# Nanobody substitutions against MORN repeat-containing protein 2

The target is MORN repeat-containing protein 2, isoform X4, from Eumetazoa, possibly a single domain of it.

Target sequence: MLPAMAGHDVFKVSFVFPNKDKYDGECTRTPDGVLERNGNGVHTTPNGITYKGNWKNDKMNGLGRLEHPSGAVYEGEFKDNMFHGTGTYTFPNGAKYIGNFNENKRPGTQTFLH

Starting nanobody, numbered sequentially: QVQLVESGGGLVQAGGSLRLSCAASGRTFSIYLVGWFRQAPGKERDIVAAIDWRGGNTYYADSVKGRFTISRDNAKNTVYLQMNSLKPEDTAVYYCNAPYSGGSALGFEDSWGQGTQVTVSS

Modelled complex:
């Protein structure tokens, strides 16, 4: 285990940001005492956008599900707050796209589902 | 950031044709999927057609299959919607959108343009 800057204990919080976003999930505390979202958690905006999934150093990172009140959904991989790798995007009418959402040089198989 | 601008709408008689354009600018390397949507008065915004940017696979709503064709020109960063055999029911504001068009996934529905009006008279 690295010194106190890595491997900190994870604890659960419920927090309301100044902009009225909410977070309910796992956090760690930096040596400077700053809380960072780390682990699993749910982040909700006032207009109803919801992310459920993994967080790393205050960023959506790892597997997650992002829902928009329009009915649009992305489920899959995230890296540093961005869609990344393989994921499924559901349009508001329920049609689905499975594909690769990163700028790698070798795109994988992509398809639409009904 | 990616900006998408719709054009090509207008007034057309039933049975006629229009071609809509969706021009992308900015960080276009992050575009993977582009959809055409429409919203008639008092209705929700519905998907009409979609194309994946790299593979060229397409999707069409049942109401437009056989009449509309989506295509892309990667050199111009532009997606087209060719609309043939237009019906009064196709009257709507048409929008193009990419599910991920900003610097954060939390904004994936935030890049809607003003749209382009299509009016089909009987």
């Amino acid at each position: 285990m690295l010194p106190a800057m890595a491997g900190h204990d994870v604890f659960k919080v419920s927090f309301v940001f100044p902009n009225k976003d909410k977070y309910d999930g796992e956090c760690t505390r930096t040596p400077d005492g700053v809380l960072e979202r780390n682990g699993n958690g749910v982040h909700t905006t006032p207009n109803g956008i919801t992310y459920k999934g993994n967080w790393k150093n205050d960023k959506m990172n790892g597997l997650g599900r992002l829902e928009h009140p329009s009915g649009a959904v992305y489920e899959g991989e995230f890296k540093d707050n961005m869609f990344h790798g393989t994921g499924t995007y559901t349009f508001p009418n329920g049609a689905k796209y499975i594909g690769n959402f990163n700028e790698n040089k070798r795109p994988g198989t992509q398809t639409f589902l009904h | 950031q990616v900006q998408l601008v719709e054009s090509g709408g207008g007034l057309v008689q039933a049975g006629g044709s229009l071609r809509l354009s969706c021009a992308a600018s900015g960080r276009t390397f992050s575009i993977y999927l582009v959809g055409w949507f429409r919203q008639a008065p008092g209705k929700e915004r519905d998907i009409v057609a979609a194309i994946d940017w790299r593979g060229g696979n397409t999707y069409y709503a049942d109401s437009v299959k056989g009449r509309f064709t989506i295509s892309r020109d990667n050199a111009k960063n532009t997606v087209y919607l060719q609309m043939n055999s237009l019906k009064p029911e196709d009257t709507a504001v048409y929008y193009c959108n990419a599910p991920y068009s900003g610097g954060s996934a939390l904004g994936f529905e935030d890049s809607w343009g003003q749209g382009t009006q299509v009016t089909v008279s009987s």

All structures and effects on binding are computational judgments drawn from predicted complexes, not measurements.

## Ile51 to Arg, Tyr100 to Phe, Leu106 to Glu

The binder bearing these substitutions is predicted to bind worse than the starting design, which remains the best so far. The variant cannot be placed reliably. Originally, Ile51 grazes target Phe112, Tyr100 lies against target Met82 and Phe83, and Leu106 meets target Met60. New charges may suit these nonpolar neighbors poorly, but no substitution is isolated.

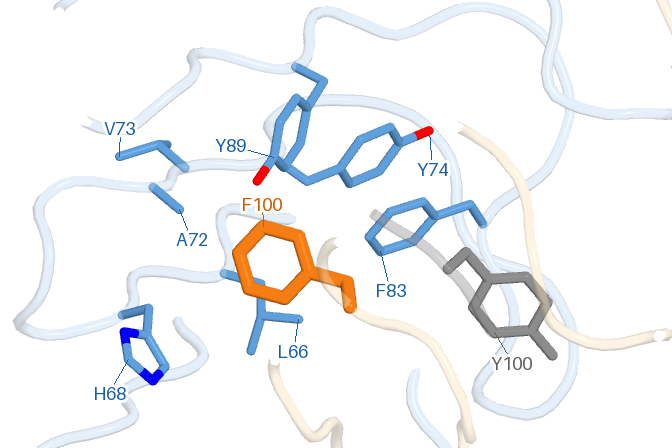
Binder Tyr100 to Phe with target His68, Phe83 and Tyr89; close-ups show old side chains in gray, new ones in orange and target residues in blue. Here and below, any dashes link polar atoms that lie close in one sampled model; the discussion ignores those that don't recur across predictions.

## Asp52 to Leu

Introducing Leu52 gives much looser predicted binding, with no dependable pose. Asp52, in CDR2, rests against target Tyr97. Leucine has a similar shape but no side-chain hydrogen-bonding groups, suggesting that this site needs polarity.

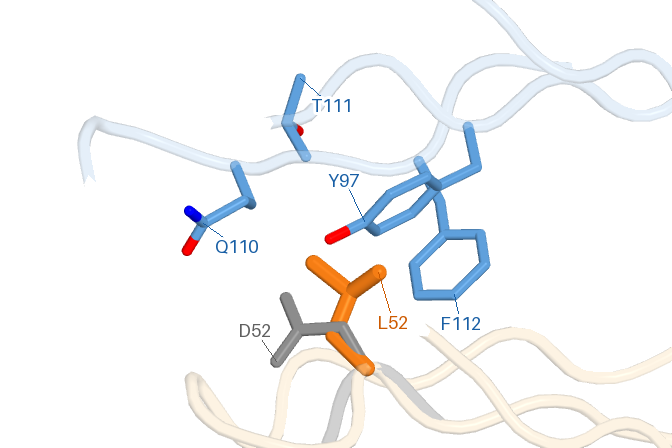
Binder Asp52 to Leu, overlaid on the earlier design's pose, with target Tyr97 and Gln110.

## Phe108 to Tyr

This substitution appears neutral in the prediction and is not kept. Phe108, in CDR3, nestles among target Leu66, His68, Ala72, Phe83 and Tyr89, whereas tyrosine retains only His68. A new salt bridge between binder Arg27 and target Glu103 may offset the loss.

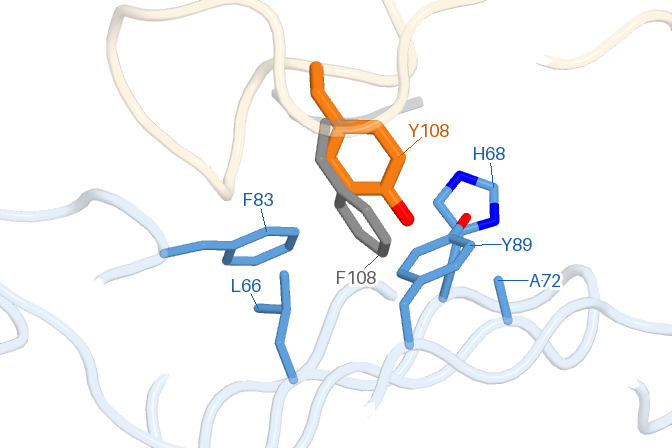
Binder Phe108 to Tyr with target Leu66, His68 and Phe83.

## Pro99 to Tyr

The Tyr99 variant is predicted to bind far worse than the best design so far, and its placement is uncertain. Pro99 sits against target Tyr89 near the base of CDR3, where a large ring probably lacks room.

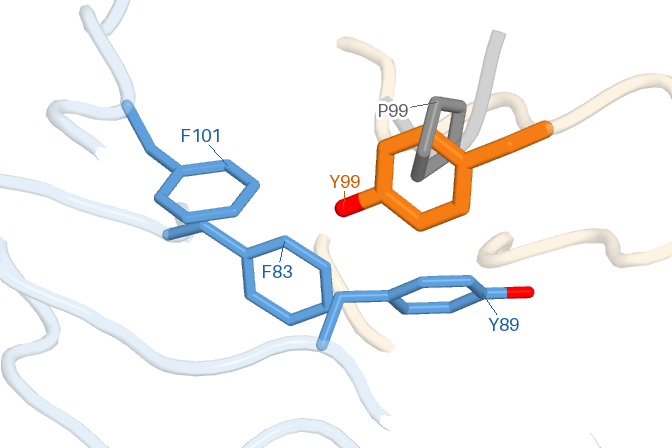
Binder Pro99 to Tyr with target Phe83, Tyr89 and Phe101.

## Tyr32 to Lys, Phe108 to Val, Glu109 to Asp

Together these greatly loosen predicted binding, leaving no credible pose. Tyr32, in CDR1, hydrogen-bonds to the backbone of target Phe101 and Asn102. Valine may underfill the hydrophobic site of Phe108, while aspartate shortens the side chain that meets target His68. Any of the three could be responsible.

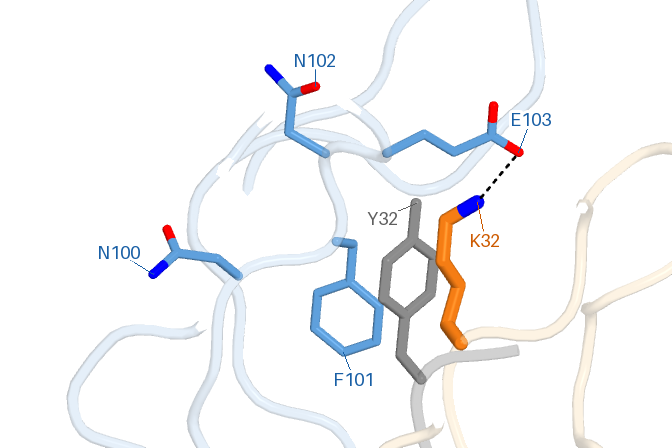
Binder Tyr32 to Lys with target Phe101 and Asn102.

## Phe29 to Asp, Asp52 to Asn, Pro99 to Ala

This combination appears neutral for computed binding and is not kept. Asn52 hydrogen-bonds to target Tyr97 and the Asn100 backbone, Ala99 still meets target Tyr89, and Asp29 has no lasting partner. The pose shifts: binder Tyr32 gains target Met82 and Phe83, while binder Leu33 loses target Phe91 and Phe112. The result fits a preference for polarity at 52 and compactness at 99.

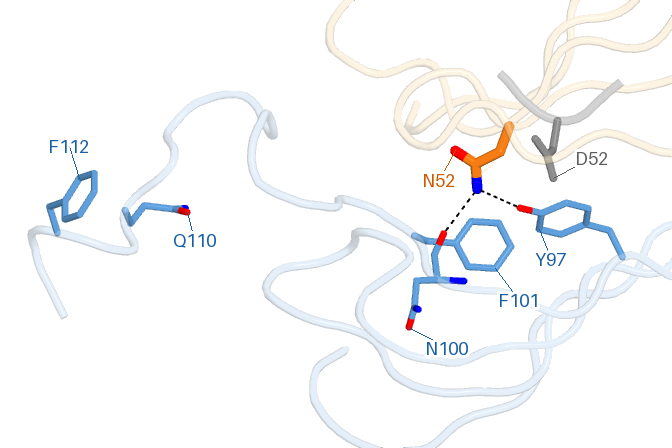
Binder Asp52 to Asn with target Tyr97 and Asn100.

## Arg54 to Leu

The Leu54 variant is predicted to bind about as well as the best design so far and is set aside. Arginine skims target Asn102, Asn104 and Gln110; leucine skims target Asn104 and Arg106. This CDR2 position seems peripheral, although the binder also loses contacts elsewhere, with target Tyr89 and Met82.

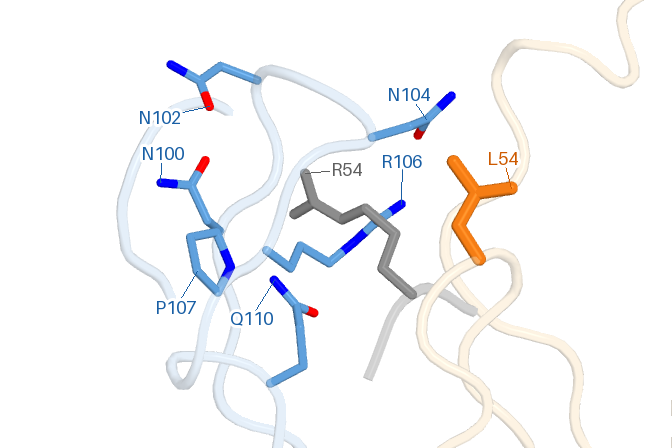
Binder Arg54 to Leu with target Asn104, Arg106 and Gln110.

## Pro99 to Trp

With Trp99, predicted binding is much looser and no trustworthy pose emerges. As with tyrosine, the likely cause is crowding beside target Tyr89, where proline and alanine both fit.

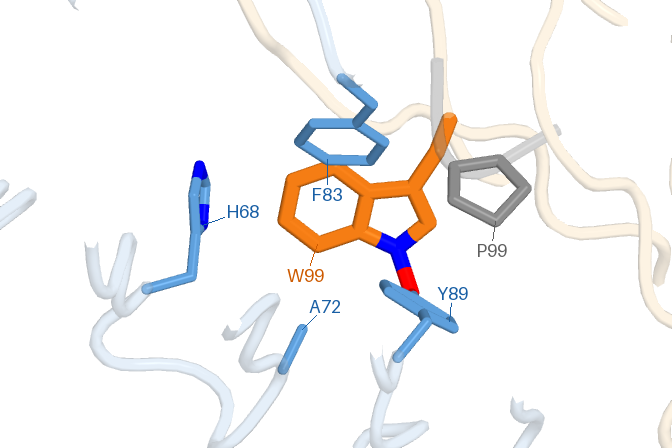
Binder Pro99 to Trp with target Phe83 and Tyr89.

## Glu109 to Met

This substitution appears to boost computed binding, and the variant becomes the best design so far. Glutamate meets only target His68. Methionine also reaches target Ala72 and Pro92, and its backbone hydrogen-bonds to His68. A flexible, uncharged chain plausibly suits this largely nonpolar patch. Neighboring binder residues gain too: Leu106 reaches target His43, Phe108 reaches target Val73, and Asp110 hydrogen-bonds to target Asn47.

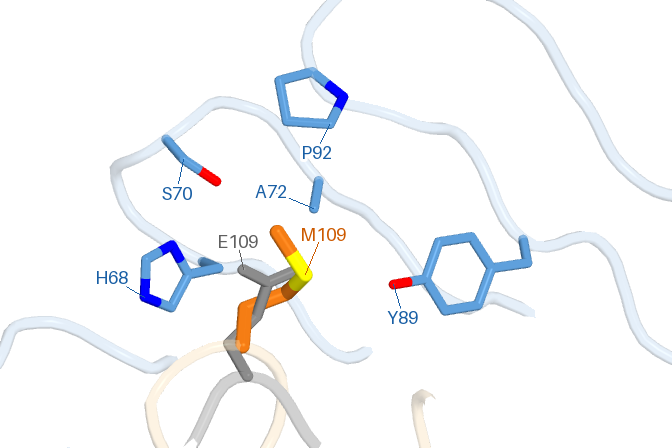
Binder Glu109 to Met with target His68, Ala72 and Pro92.

## Leu33 to Phe, Tyr100 to Phe, Asp110 to Val

This variant is predicted to bind far worse than the Met109 design and has no reliable placement. Leu33 fits among target Tyr89, Phe91, Tyr97 and Phe112, which phenylalanine may crowd. Position 100 loses its hydroxyl, and valine cannot make Asp110's side-chain hydrogen bonds near target Asn47 and His68. These effects cannot be separated.

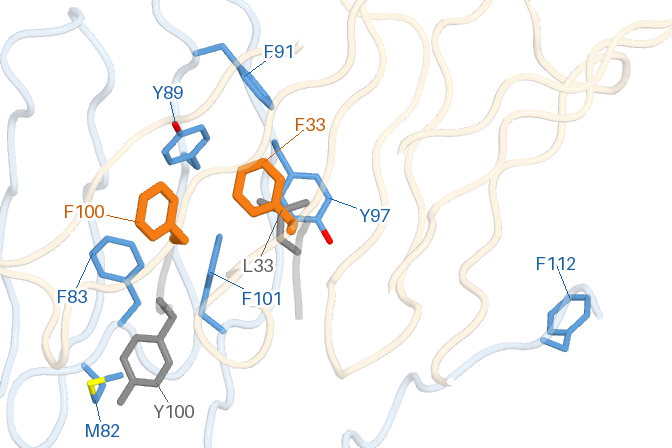
Binder Leu33 to Phe and Tyr100 to Phe with target Phe83, Phe91 and Tyr97.

## Phe108 to Tyr, with Met109 present

Tyr108 now gives looser predicted binding. It keeps target Leu66, Phe83 and Tyr89 but loses His68, Ala72 and Val73. The hydroxyl may prevent full seating, and this time no compensating salt bridge appears.

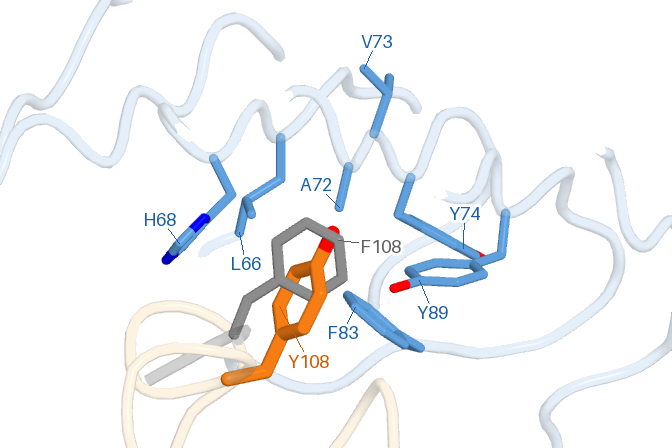
Binder Phe108 to Tyr with target Leu66, Ala72 and Val73.

## Phe108 to Ile

Isoleucine appears to compromise computed binding. It holds no consistent target contact, and although binder Met109 gains target Leu66, contacts with target Phe78, Met82 and Glu103 disappear. A short, branched side chain probably cannot reach into the site.

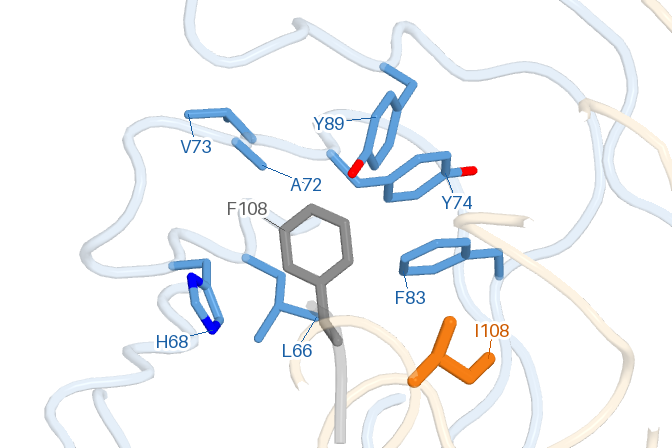
Binder Phe108 to Ile with target Leu66, Phe83 and Tyr89.

## Phe108 to Met

The Met108 variant is predicted to bind about as well as the best design so far, which retains Phe108. Methionine preserves most of the ring's contacts, trading target Val73 for Glu67, while binder Asp110 loses target Ile49. Nonpolar reach therefore seems more important here than aromaticity.

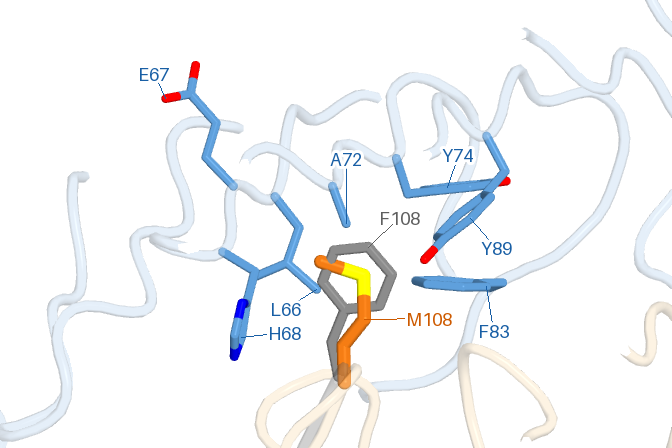
Binder Phe108 to Met with target Leu66, Glu67 and Phe83.

## Asn57 to His, Tyr59 to Lys, Ser104 to Val

Introducing these three gives much looser predicted binding and an unresolved pose. In CDR2, Asn57 hydrogen-bonds to the target Gln110 backbone, while Tyr59 bonds to target Asn93 and lies against Ala95, Phe112 and His114. Ser104 only brushes the target, so the CDR2 substitutions are likelier, though unproven, causes.

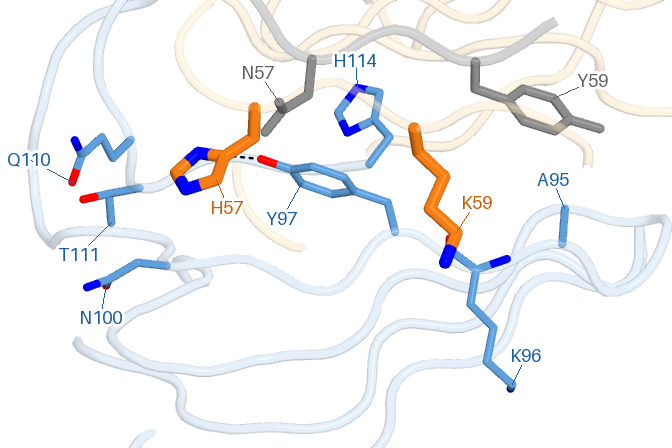
Binder Tyr59 to Lys and Asn57 to His with target Ala95, Gln110 and His114.

## Phe29 to Asp, Tyr32 to Asn, Asp110 to Thr

This combination appears to boost computed binding and joins Met109 in the best design so far. Asn32 keeps target Phe101 but exchanges tyrosine's hydrogen bonds to the target Asn102 and Glu103 backbone for bonds with Tyr97 and the Asn100 backbone. Asp29 leaves target Glu103 and lies lightly against Lys105, a potentially favorable charge pairing. Thr110 gives up hydrogen bonds to target Asn47 and His68. With other contacts also lost, the gain is not clearly explained, and no single substitution can be credited.

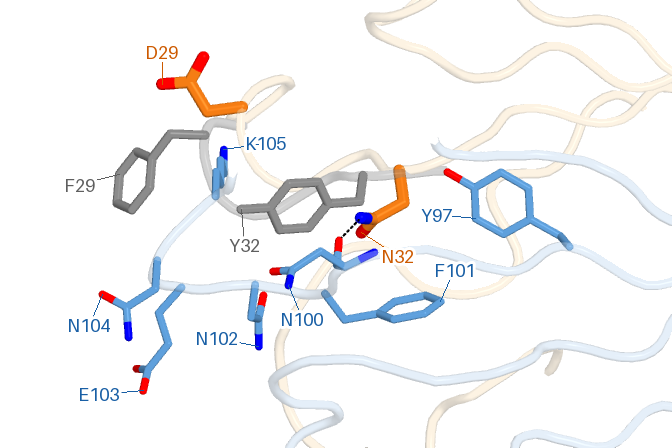
Binder Tyr32 to Asn and Phe29 to Asp with target Tyr97, Asn100 and Lys105.

## Asp29 to Val, Ala105 to Tyr, Phe108 to Tyr

This variant is predicted to bind far worse than the best design so far and cannot be positioned with confidence. Ala105 tucks against target Phe78, Met82 and Phe83, with a backbone hydrogen bond to Asn81, so tyrosine may be too large. Valine also removes the charge near target Lys105, and Tyr108 could itself account for the decline.

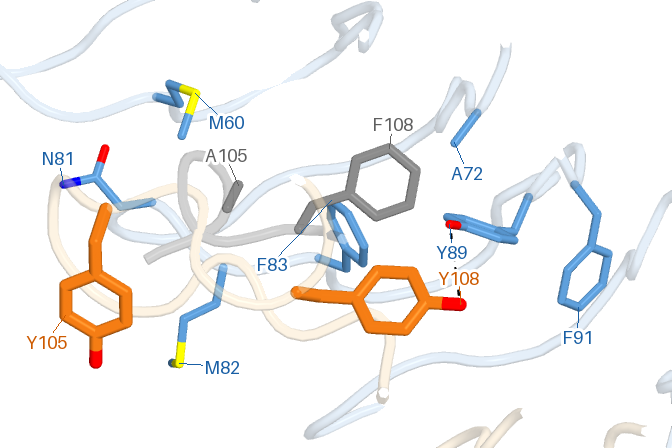
Binder Phe108 to Tyr and Ala105 to Tyr with target Asn81, Met82 and Phe83.

## Phe108 to Tyr, with Asp29, Asn32, Met109 and Thr110 present

Tyr108 alone gives much looser predicted binding here. It loses target Leu66, Ala72 and Val73, while binder Leu106 loses target Thr45 and binder Met109 loses target Ala72. Tyrosine makes fewer contacts than phenylalanine in each design, but its cost seems to depend on the surrounding residues.

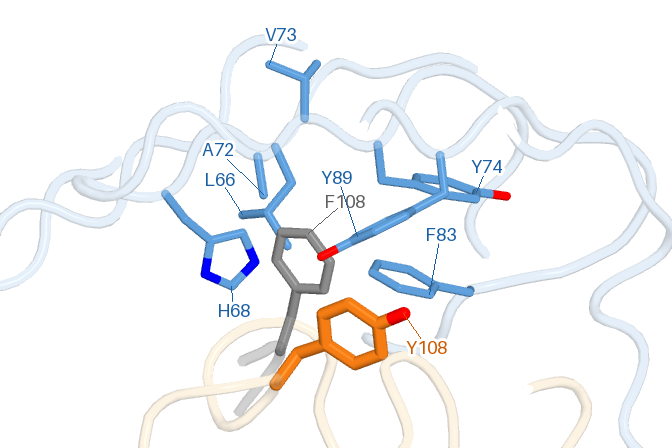
Binder Phe108 to Tyr with target Leu66, His68 and Ala72.

## Arg54 to Glu, Tyr59 to Val, Gly103 to Leu

These substitutions appear to compromise computed binding severely, with no convincing pose. Arg54 and Gly103 contact the target only lightly, whereas valine removes Tyr59's ring and its hydrogen bond to target Asn93. That loss is a plausible cause, but charge reversal or reduced CDR3 flexibility may contribute.

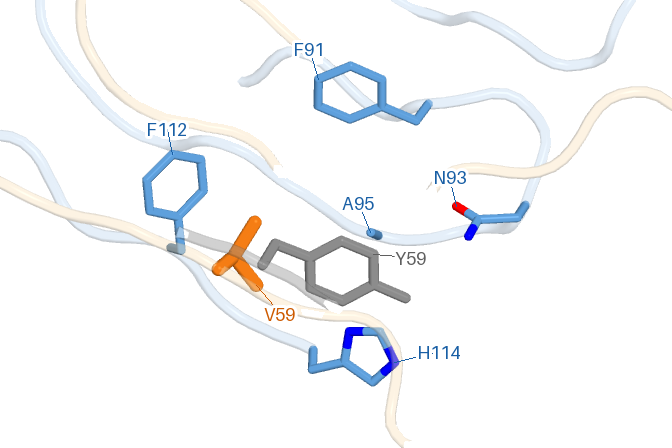
Binder Tyr59 to Val with target Asn93, Phe112 and His114.

## Final design

The best design overall carries Phe29 to Asp, Tyr32 to Asn, Glu109 to Met and Asp110 to Thr. It is predicted to bind far better than the starting design, with moderate confidence in the modelled interface.

Final sequence: QVQLVESGGGLVQAGGSLRLSCAASGRTDSINLVGWFRQAPGKERDIVAAIDWRGGNTYYADSVKGRFTISRDNAKNTVYLQMNSLKPEDTAVYYCNAPYSGGSALGFMTSWGQGTQVTVSS

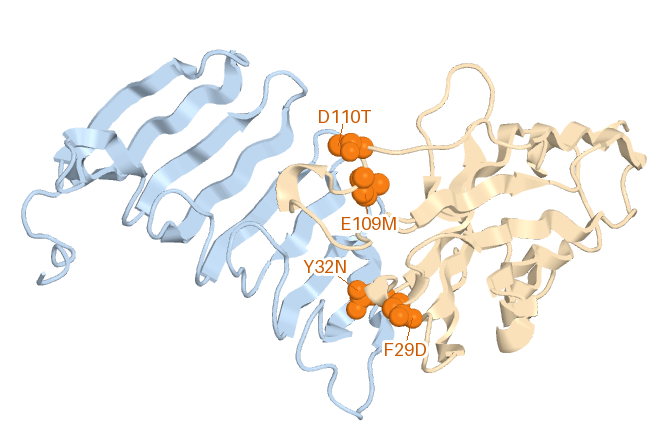
The final complex, with the target in pale blue, the binder in pale orange and substituted side chains as orange spheres.

## What the predictions favor

The predictions favor long nonpolar side chains in CDR3: phenylalanine or methionine at binder position 108, against target Leu66, His68, Ala72, Phe83 and Tyr89, and methionine at 109, beside target His68 and Ala72. They also favor a compact residue at 99, next to target Tyr89, and a polar one at 52, next to target Tyr97.

Binder Leu33, Asn57, Tyr59, Tyr100, Ala105 and Leu106 supply further contacts and seem worth keeping, although each is changed only in combination. Asp29, Asn32 and Thr110 are likewise supported only as a group. The clearest things to avoid are large aromatics at 99, leucine at 52, and isoleucine or tyrosine at 108.